An exposed leucine on a helix of the head-to-tail stopper from unclassified Caudoviricetes marks the site considered here, together with a nearby loop methionine and several aspartates. The binder is a nanobody (VHH), numbered sequentially along its chain rather than by an antibody scheme. All structures and binding effects are computed, not measured, and may be mistaken.

Target sequence: MQRNDLEADVVGAALNGDKILVLADTRDVVRPIFETIADAFQGDDGKVMDGVTIRRQNGRERIELRNGSRITFGTVRRPDSLRGLIADRVYTPDGTKVEVLRILEAVTITSPTAATLLYGIRVEA

Starting nanobody, the initial parent sequence: QVQLQESGGGLVQAGGSLRLSCAGSGRNFSNYMMAWFRQAPGKEREFVSSISPENGKTVYRDSVKGRFTIARDNAANAVYLQMNSLKPEDTAVYYCAAWDLGSPGLYWGQGTQVTVSS

In silico complex, binder last:
Amino acid sequence: MQRNDLEADVVGAALNGDKILVLADTRDVVRPIFETIADAFQGDDGKVMDGVTIRRQNGRERIELRNGSRITFGTVRRPDSLRGLIADRVYTPDGTKVEVLRILEAVTITSPTAATLLYGIRVEA
Amino acid sequence: QVQLQESGGGLVQAGGSLRLSCAGSGRNFSNYMMAWFRQAPGKEREFVSSISPENGKTVYRDSVKGRFTIARDNAANAVYLQMNSLKPEDTAVYYCAAWDLGSPGLYWGQGTQVTVSS
């Protein structure tokens, strides 16, 4: 899986205060994505930046910033679990089914920059 | 008074290089995440690159990876963006930012124009 802009997009959006949802096909795919993004907020010694909380619980991975941003991680395999979430940006795998994309449109709050993004490409509304 | 000031922008032909500088004053930024964003007319401001405090972990937008290099010099209280192999798509105002997530003190520079002609 190549996510060429995923880390950069997510880090930049988090610094802007966005609420971000990152989805993968399976837990085995989402966990490495989470670790890659979490590394952006840590040093080589593992020290987490002030104002950042990294929750590493399997199935509940989350990165929270004091500016109000959060990055939530999940899978597309449980679409009912996505209902009721709120995000400014959603990243979802290529080939995500239309029924899931409809749910993700509802997850996106109204904003000029709200978007559902396929990994490495923007999905137009 | 805390300030970030960018310099080094200008007009360059495609394939050329520029080095942007961001000088901090009024505060030591060595414990901050430093970042570069850019904004082209009519577009959203987009993240370009960041460098973590002290250890230098870097993040790059894929479209600039291998062409741009972020570096910090804590002794000079500065961060740099070396931009090589410039393309017209890189044309934008480039902003330096400093982020201390333990404080609402998000600092932005005023921006420096980079224009890449074909």
């Amino acid at each position: 899986m190549q996510r060429n802009d995923l880390e950069a997009d997510v880090v930049g959006a988090a610094l802007n205060g966005d609420k971000i949802l990152v989805l993968a096909d399976t837990r085995d795919v989402v966990r490495p994505i989470f670790e890659t993004i979490a590394d952006a907020f840590q040093g080589d010694d593992g020290k987490v930046m002030d104002g950042v909380t990294i929750r590493r619980q399997n199935g509940r991975e989350r990165i929270e910033l004091r500016n109000g941003s959060r990055i939530t991680f999940g899978t597309v395999r449980r679409p009912d679990s996505l209902r009721g979430l709120i995000a400014d940006r959603v990243y979802t795998p290529d080939g995500t089914k239309v029924e899931v994309l409809r749910i993700l449109e509802a997850v996106t709050i109204t904003s000029p920059t709200a978007a559902t993004l396929l990994y490495g490409i923007r999905v137009e509304a | 008074q805390v300030q970030l000031q960018e310099s080094g922008g200008g007009l360059v032909q495609a394939g050329g290089s520029l080095r942007l500088s961001c000088a901090g004053s009024g505060r030591n930024f060595s414990n901050y995440m430093m970042a570069w964003f850019r904004q082209a007319p009519g577009k959203e401001r987009e993240f370009v690159s960041s460098i973590s405090p002290e250890n230098g972990k870097t993040v790059y937008r894929d479209s600039v990876k291998g062409r741009f290099t972020i570096a910090r010099d804590n002794a000079a209280n500065a961060v740099y963006l070396q931009m090589n192999s410039l393309k017209p798509e890189d044309t934008a105002v480039y902003y330096c930012a400093a982020w201390d997530l333990g404080s609402p003190g998000l600092y932005w520079g005023q921006g420096t124009q980079v224009t890449v002609s074909s």

## Round 1: M33V

Binder Met33, in CDR1, rests against target Leu15 and Met49, the leucine and methionine introduced above. The predicted annotation for M33V is affinity-neutral, and the parent sequence stays. Valine reaches both partners, suggesting that a shorter hydrophobic side chain suffices.

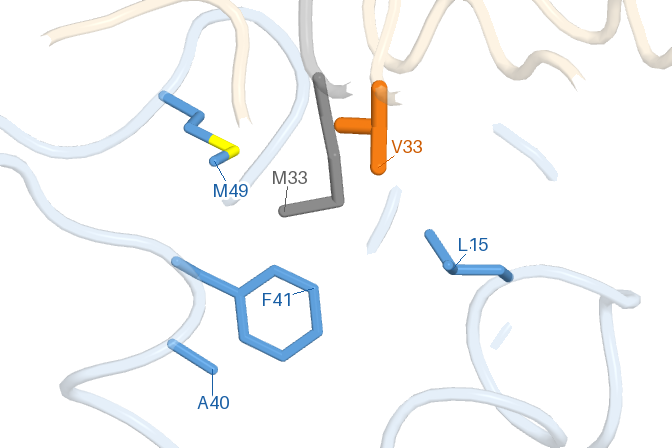
M33V near target Leu15 and Met49, with the old side chain gray, the new one orange and target residues blue. Here and below, any dashes link polar atoms that lie close in one sampled model; the text follows the consensus of the predictions, so the two can differ.

## Round 2: S50R and L101T

Binder Ser50 (CDR2) grazes target Val11, while Leu101 (CDR3) nestles among target Met49, Gly51, Val52 and Leu65. Following both mutations, predicted affinity decreases sharply, and they are discarded. No reliable pose emerges. Arginine may crowd the interface and threonine may shed hydrophobic contact, but their effects cannot be separated.

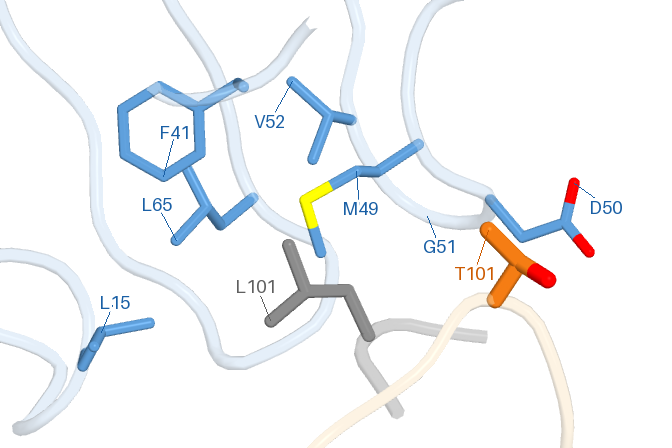
L101T laid onto the parent's pose, near target Met49, Val52 and Leu65.

## Round 3: P53M and K57Y

In the binder's CDR2, Pro53 touches target Met49 and Lys57 touches target Asp39. If we introduce both mutations, we see much looser modelled binding, so neither is kept. The binder cannot be placed confidently. Losing proline's rigidity, or a positive charge beside an aspartate, could contribute.

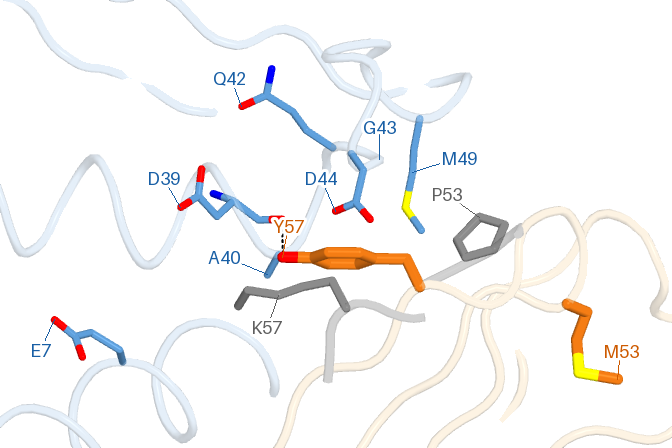
P53M and K57Y with target Asp39, Asp44 and Met49.

## Round 4: S103Y

Binder Ser103, in CDR3, only brushes target Arg66. The computed call on S103Y is neutral, leaving the parent sequence unchanged. Tyrosine finds no lasting partner, so its ring probably adds little buried surface.

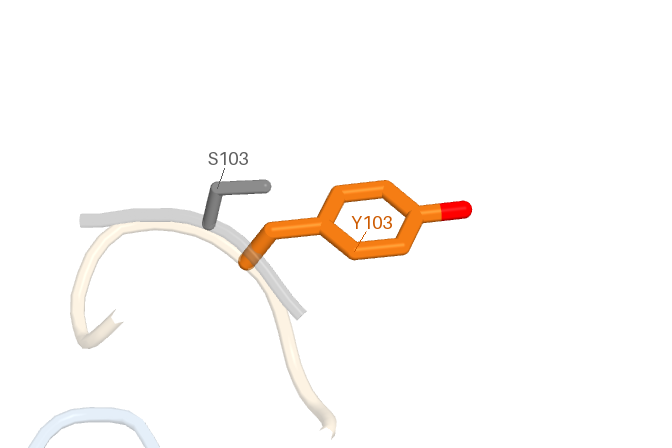
S103Y, with no target residue close enough to be drawn.

## Round 5: G102R

Binder Gly102, in CDR3, hydrogen-bonds through its backbone to target Arg66. G102R seems to do nothing to predicted binding and is not retained. Arginine adds contact with target Asp50, without a salt bridge. The backbone bond survives, presumably because it does not depend on the side chain.

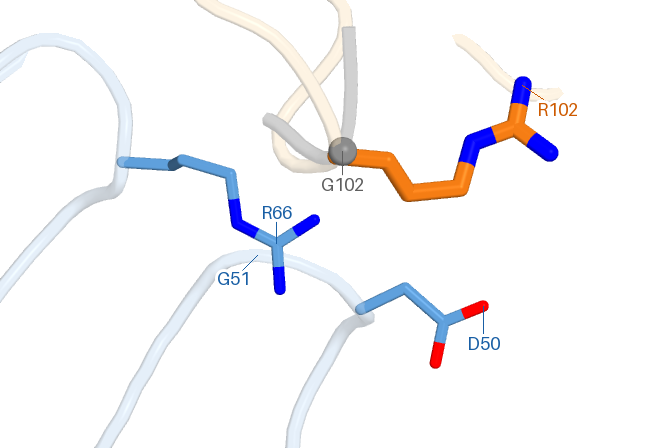
G102R with target Asp50, Gly51 and Arg66.

## Round 6: N55S

Binder Asn55, in CDR2, lies against target Asp44. N55S is annotated as affinity-neutral in the prediction and is set aside. Serine meets target Gly43 instead. Binder Lys57 gains a salt bridge to target Asp44 while binder Arg61 loses one to target Asp5, changes that may cancel.

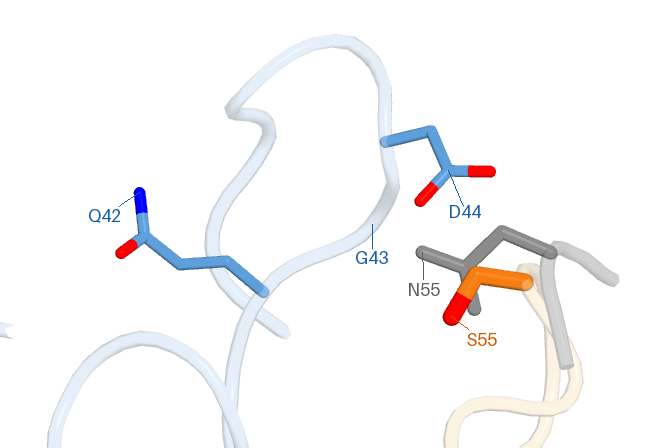
N55S with target Gln42, Gly43 and Asp44.

## Round 7: W99V and L101K

Binder Trp99, in CDR3, contacts target Leu15 and Asn67 and hydrogen-bonds to the Leu15 backbone. Binder Leu101 occupies the hydrophobic patch around target Val52. Following the two mutations, predicted affinity is maintained, and the parent sequence stands. The pose shifts: Val99 still touches target Leu15, while Lys101 leaves the patch for a salt bridge with target Asp50. Gains and losses may offset each other.

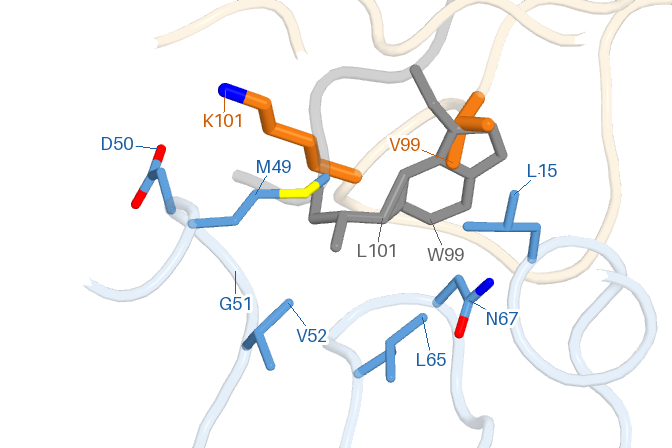
W99V and L101K with target Leu15, Asp50 and Val52.

## Round 8: S52D and V59L

In CDR2, binder Ser52 skims target Ala40 and Gln42, and Val59 contacts target Glu7 and Ala40. Introducing both mutations gives steady modelled binding, and neither advances. Asp52 remains marginal and Leu59 moves onto target Val11, apparently exchanging contacts without net benefit.

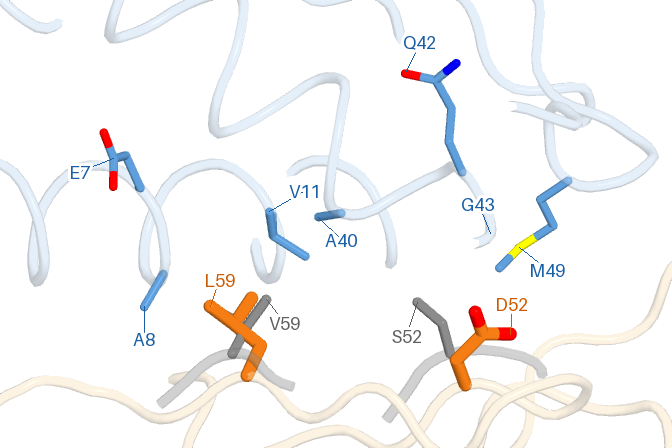
S52D and V59L with target Val11, Ala40 and Gln42.

## Round 9: S50V

Binder Ser50, in faint contact with target Val11, now changes alone. The computed call on S50V is unfavorable, and serine stays. There is no dependable pose to explain the loss, though a branched side chain may need more room than this position offers.

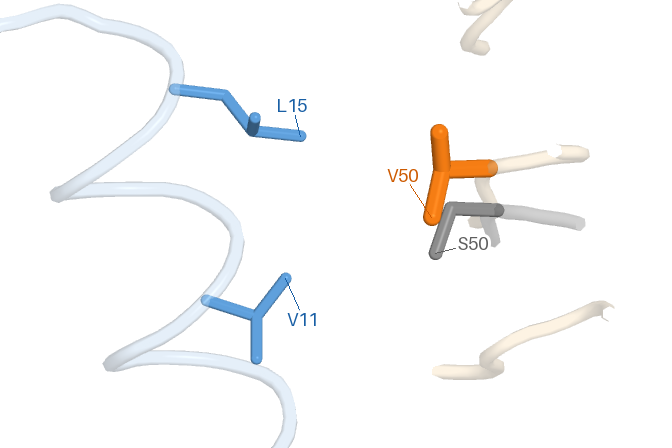
S50V with target Val11 and Leu15.

## Round 10: D100H and S103G

In CDR3, binder Asp100 has no persistent target contact, and Ser103 scarcely reaches target Arg66. The double mutation seems to hurt predicted binding and is dropped. The resulting pose is uncertain, and the parent's contacts do not explain the loss. An altered loop conformation is one possibility.

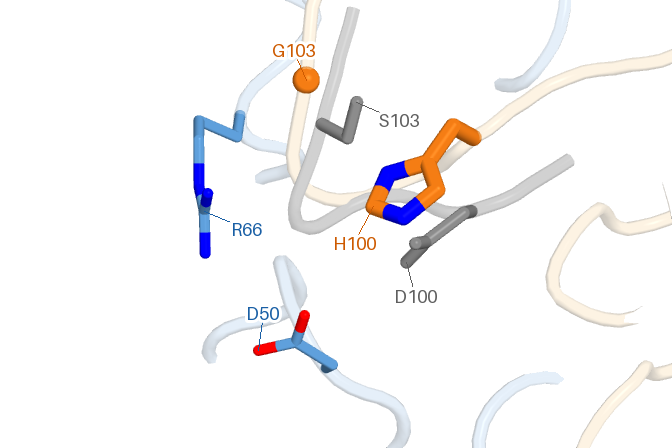
D100H and S103G with target Asp50 and Arg66.

## Round 11: G56K and L106R

Neither binder Gly56 (CDR2) nor Leu106 (CDR3) steadily touches the target. The predicted annotation for the pair is affinity-enhancing, and both mutations enter the parent sequence. Arg106 lies against target Asn16 and hydrogen-bonds to the backbone of target Leu15 and Asn16, at a helix end where free carbonyls suit arginine. Lys56 makes no stable contact but might complement the acidic surface, so neither mutation can take sole credit.

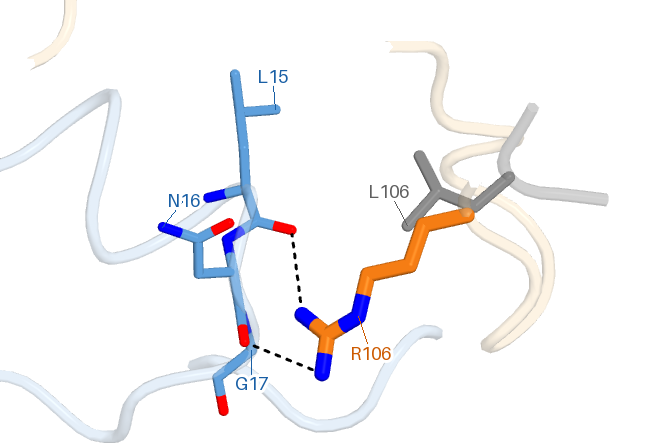
L106R with target Leu15, Asn16 and Gly17.

## Round 12: K57G and L101M

In the new parent sequence, Lys57 forms a salt bridge with target Asp39, and both it and Leu101 touch target Met49. Following the two mutations, predicted affinity decreases, so they are rejected. Met101 contacts target Met49 and Asp50, but Gly57 has no steady partner, and the bridge between binder Glu44 and target Arg89 also disappears. Lost charge pairing is a plausible cause, although methionine may contribute.

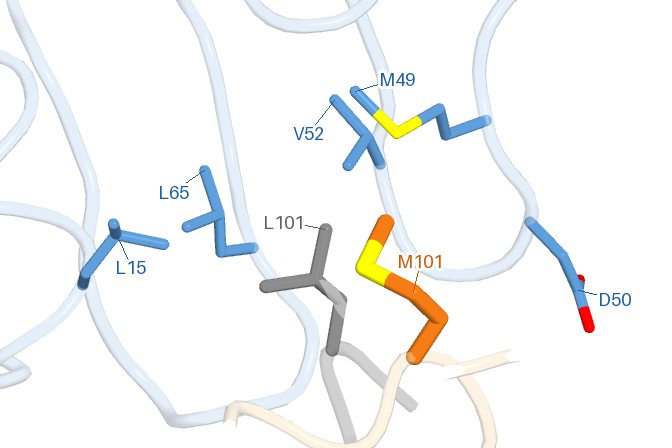
L101M with target Met49, Asp50 and Leu65.

## Round 13: W99V

Binder Trp99 still leans on target Leu15 and hydrogen-bonds to its backbone. If we introduce W99V alone, we see much tighter modelled binding, and this variant becomes the parent sequence. Valine gives up the hydrogen bond but keeps the contact. Binder Phe47, Lys57 and Leu101 now reach target Leu15, Ala40 and Leu65, respectively, suggesting that removing the bulky indole lets the surfaces settle closer. In round 7, L101K or the different background may have masked this benefit.

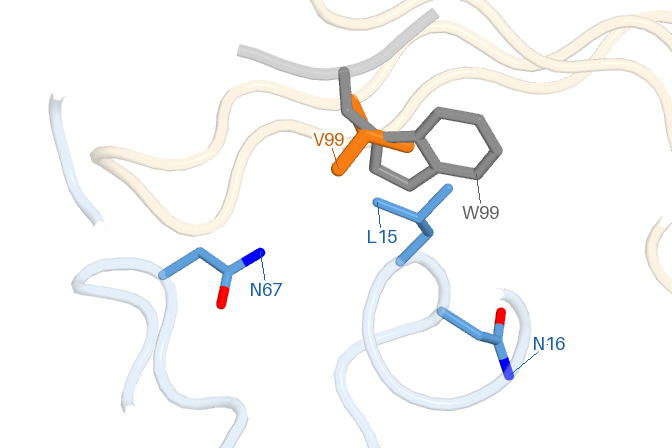
W99V with target Leu15, Asn16 and Asn67.

## Round 14: M33V

Binder Met33 spans target Leu15 and Met49 in this parent sequence too. The computed call on M33V is neutral, and methionine remains. Valine keeps only the Leu15 contact, perhaps tolerably because other binder residues cover target Met49.

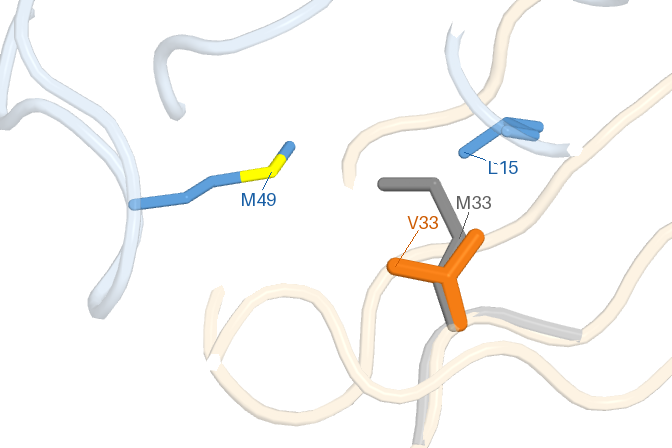
M33V with target Leu15 and Met49.

## Round 15: S50T and L101E

Binder Ser50 lightly touches target Leu15. Binder Leu101 sits against target Met49, Val52 and Leu65, and its backbone pairs with that of target Arg66 and Asn67. The double mutation seems to hurt predicted binding severely and is discarded. Thr50 presses on target Leu15, while Glu101 retains only a backbone hydrogen bond to target Arg66. A carboxylate probably suits neither the hydrophobic patch nor nearby target Asp50, though round 9 suggests that branching at position 50 may also cost.

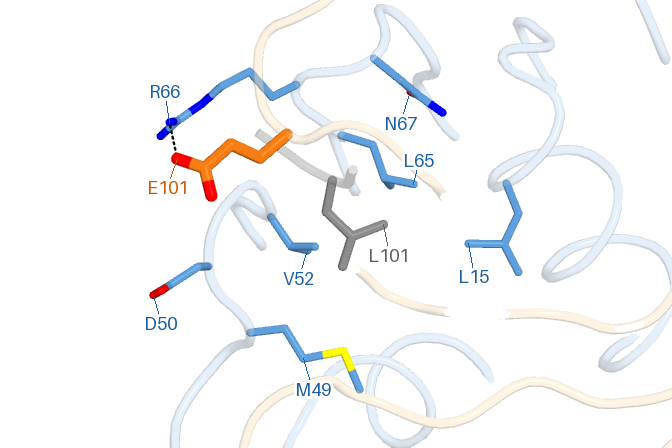
L101E with target Met49, Val52, Leu65 and Arg66.

## The resulting design

The best design carries G56K, W99V and L106R and is predicted to bind far better than the starting nanobody, with a confidently modelled interface.

Final sequence: QVQLQESGGGLVQAGGSLRLSCAGSGRNFSNYMMAWFRQAPGKEREFVSSISPENKKTVYRDSVKGRFTIARDNAANAVYLQMNSLKPEDTAVYYCAAVDLGSPGRYWGQGTQVTVSS

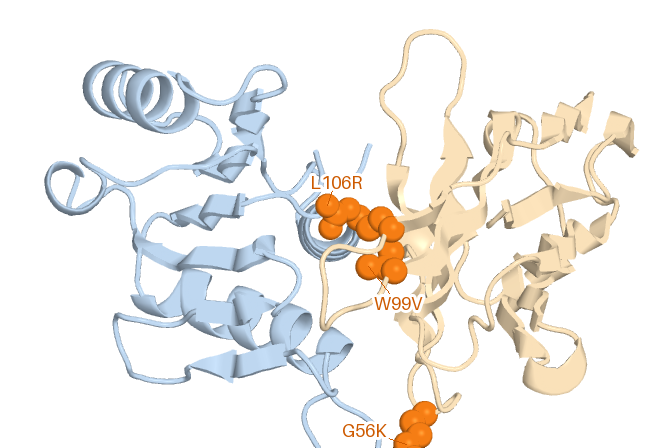
The final complex, with the target pale blue, the binder pale orange and side chains that differ from the start as orange spheres.

The predictions favor close hydrophobic packing around target Leu15, supplied by binder Phe47, methionine or valine at 33, and a compact valine rather than tryptophan at 99. Binder Leu101 suits the patch formed by target Met49, Val52 and Leu65. Around this core, the predictions favor positive side chains: Lys57 facing target Asp39, and Arg106 at the helix end by target Asn16, the latter tested only together with Lys56. The binder's framework, never varied here, adds Phe37 against target Gly12, Glu44 paired with target Arg89, and Arg61 and Asp62 beside target Asp5 and Asn4.

Binder position 50 is best left as a small serine, since every variant enlarging it has weaker predicted binding. Threonine or glutamate at 101, replacement of Pro53 or Lys57, and D100H with S103G also appear worth avoiding, although that evidence comes only from paired mutations.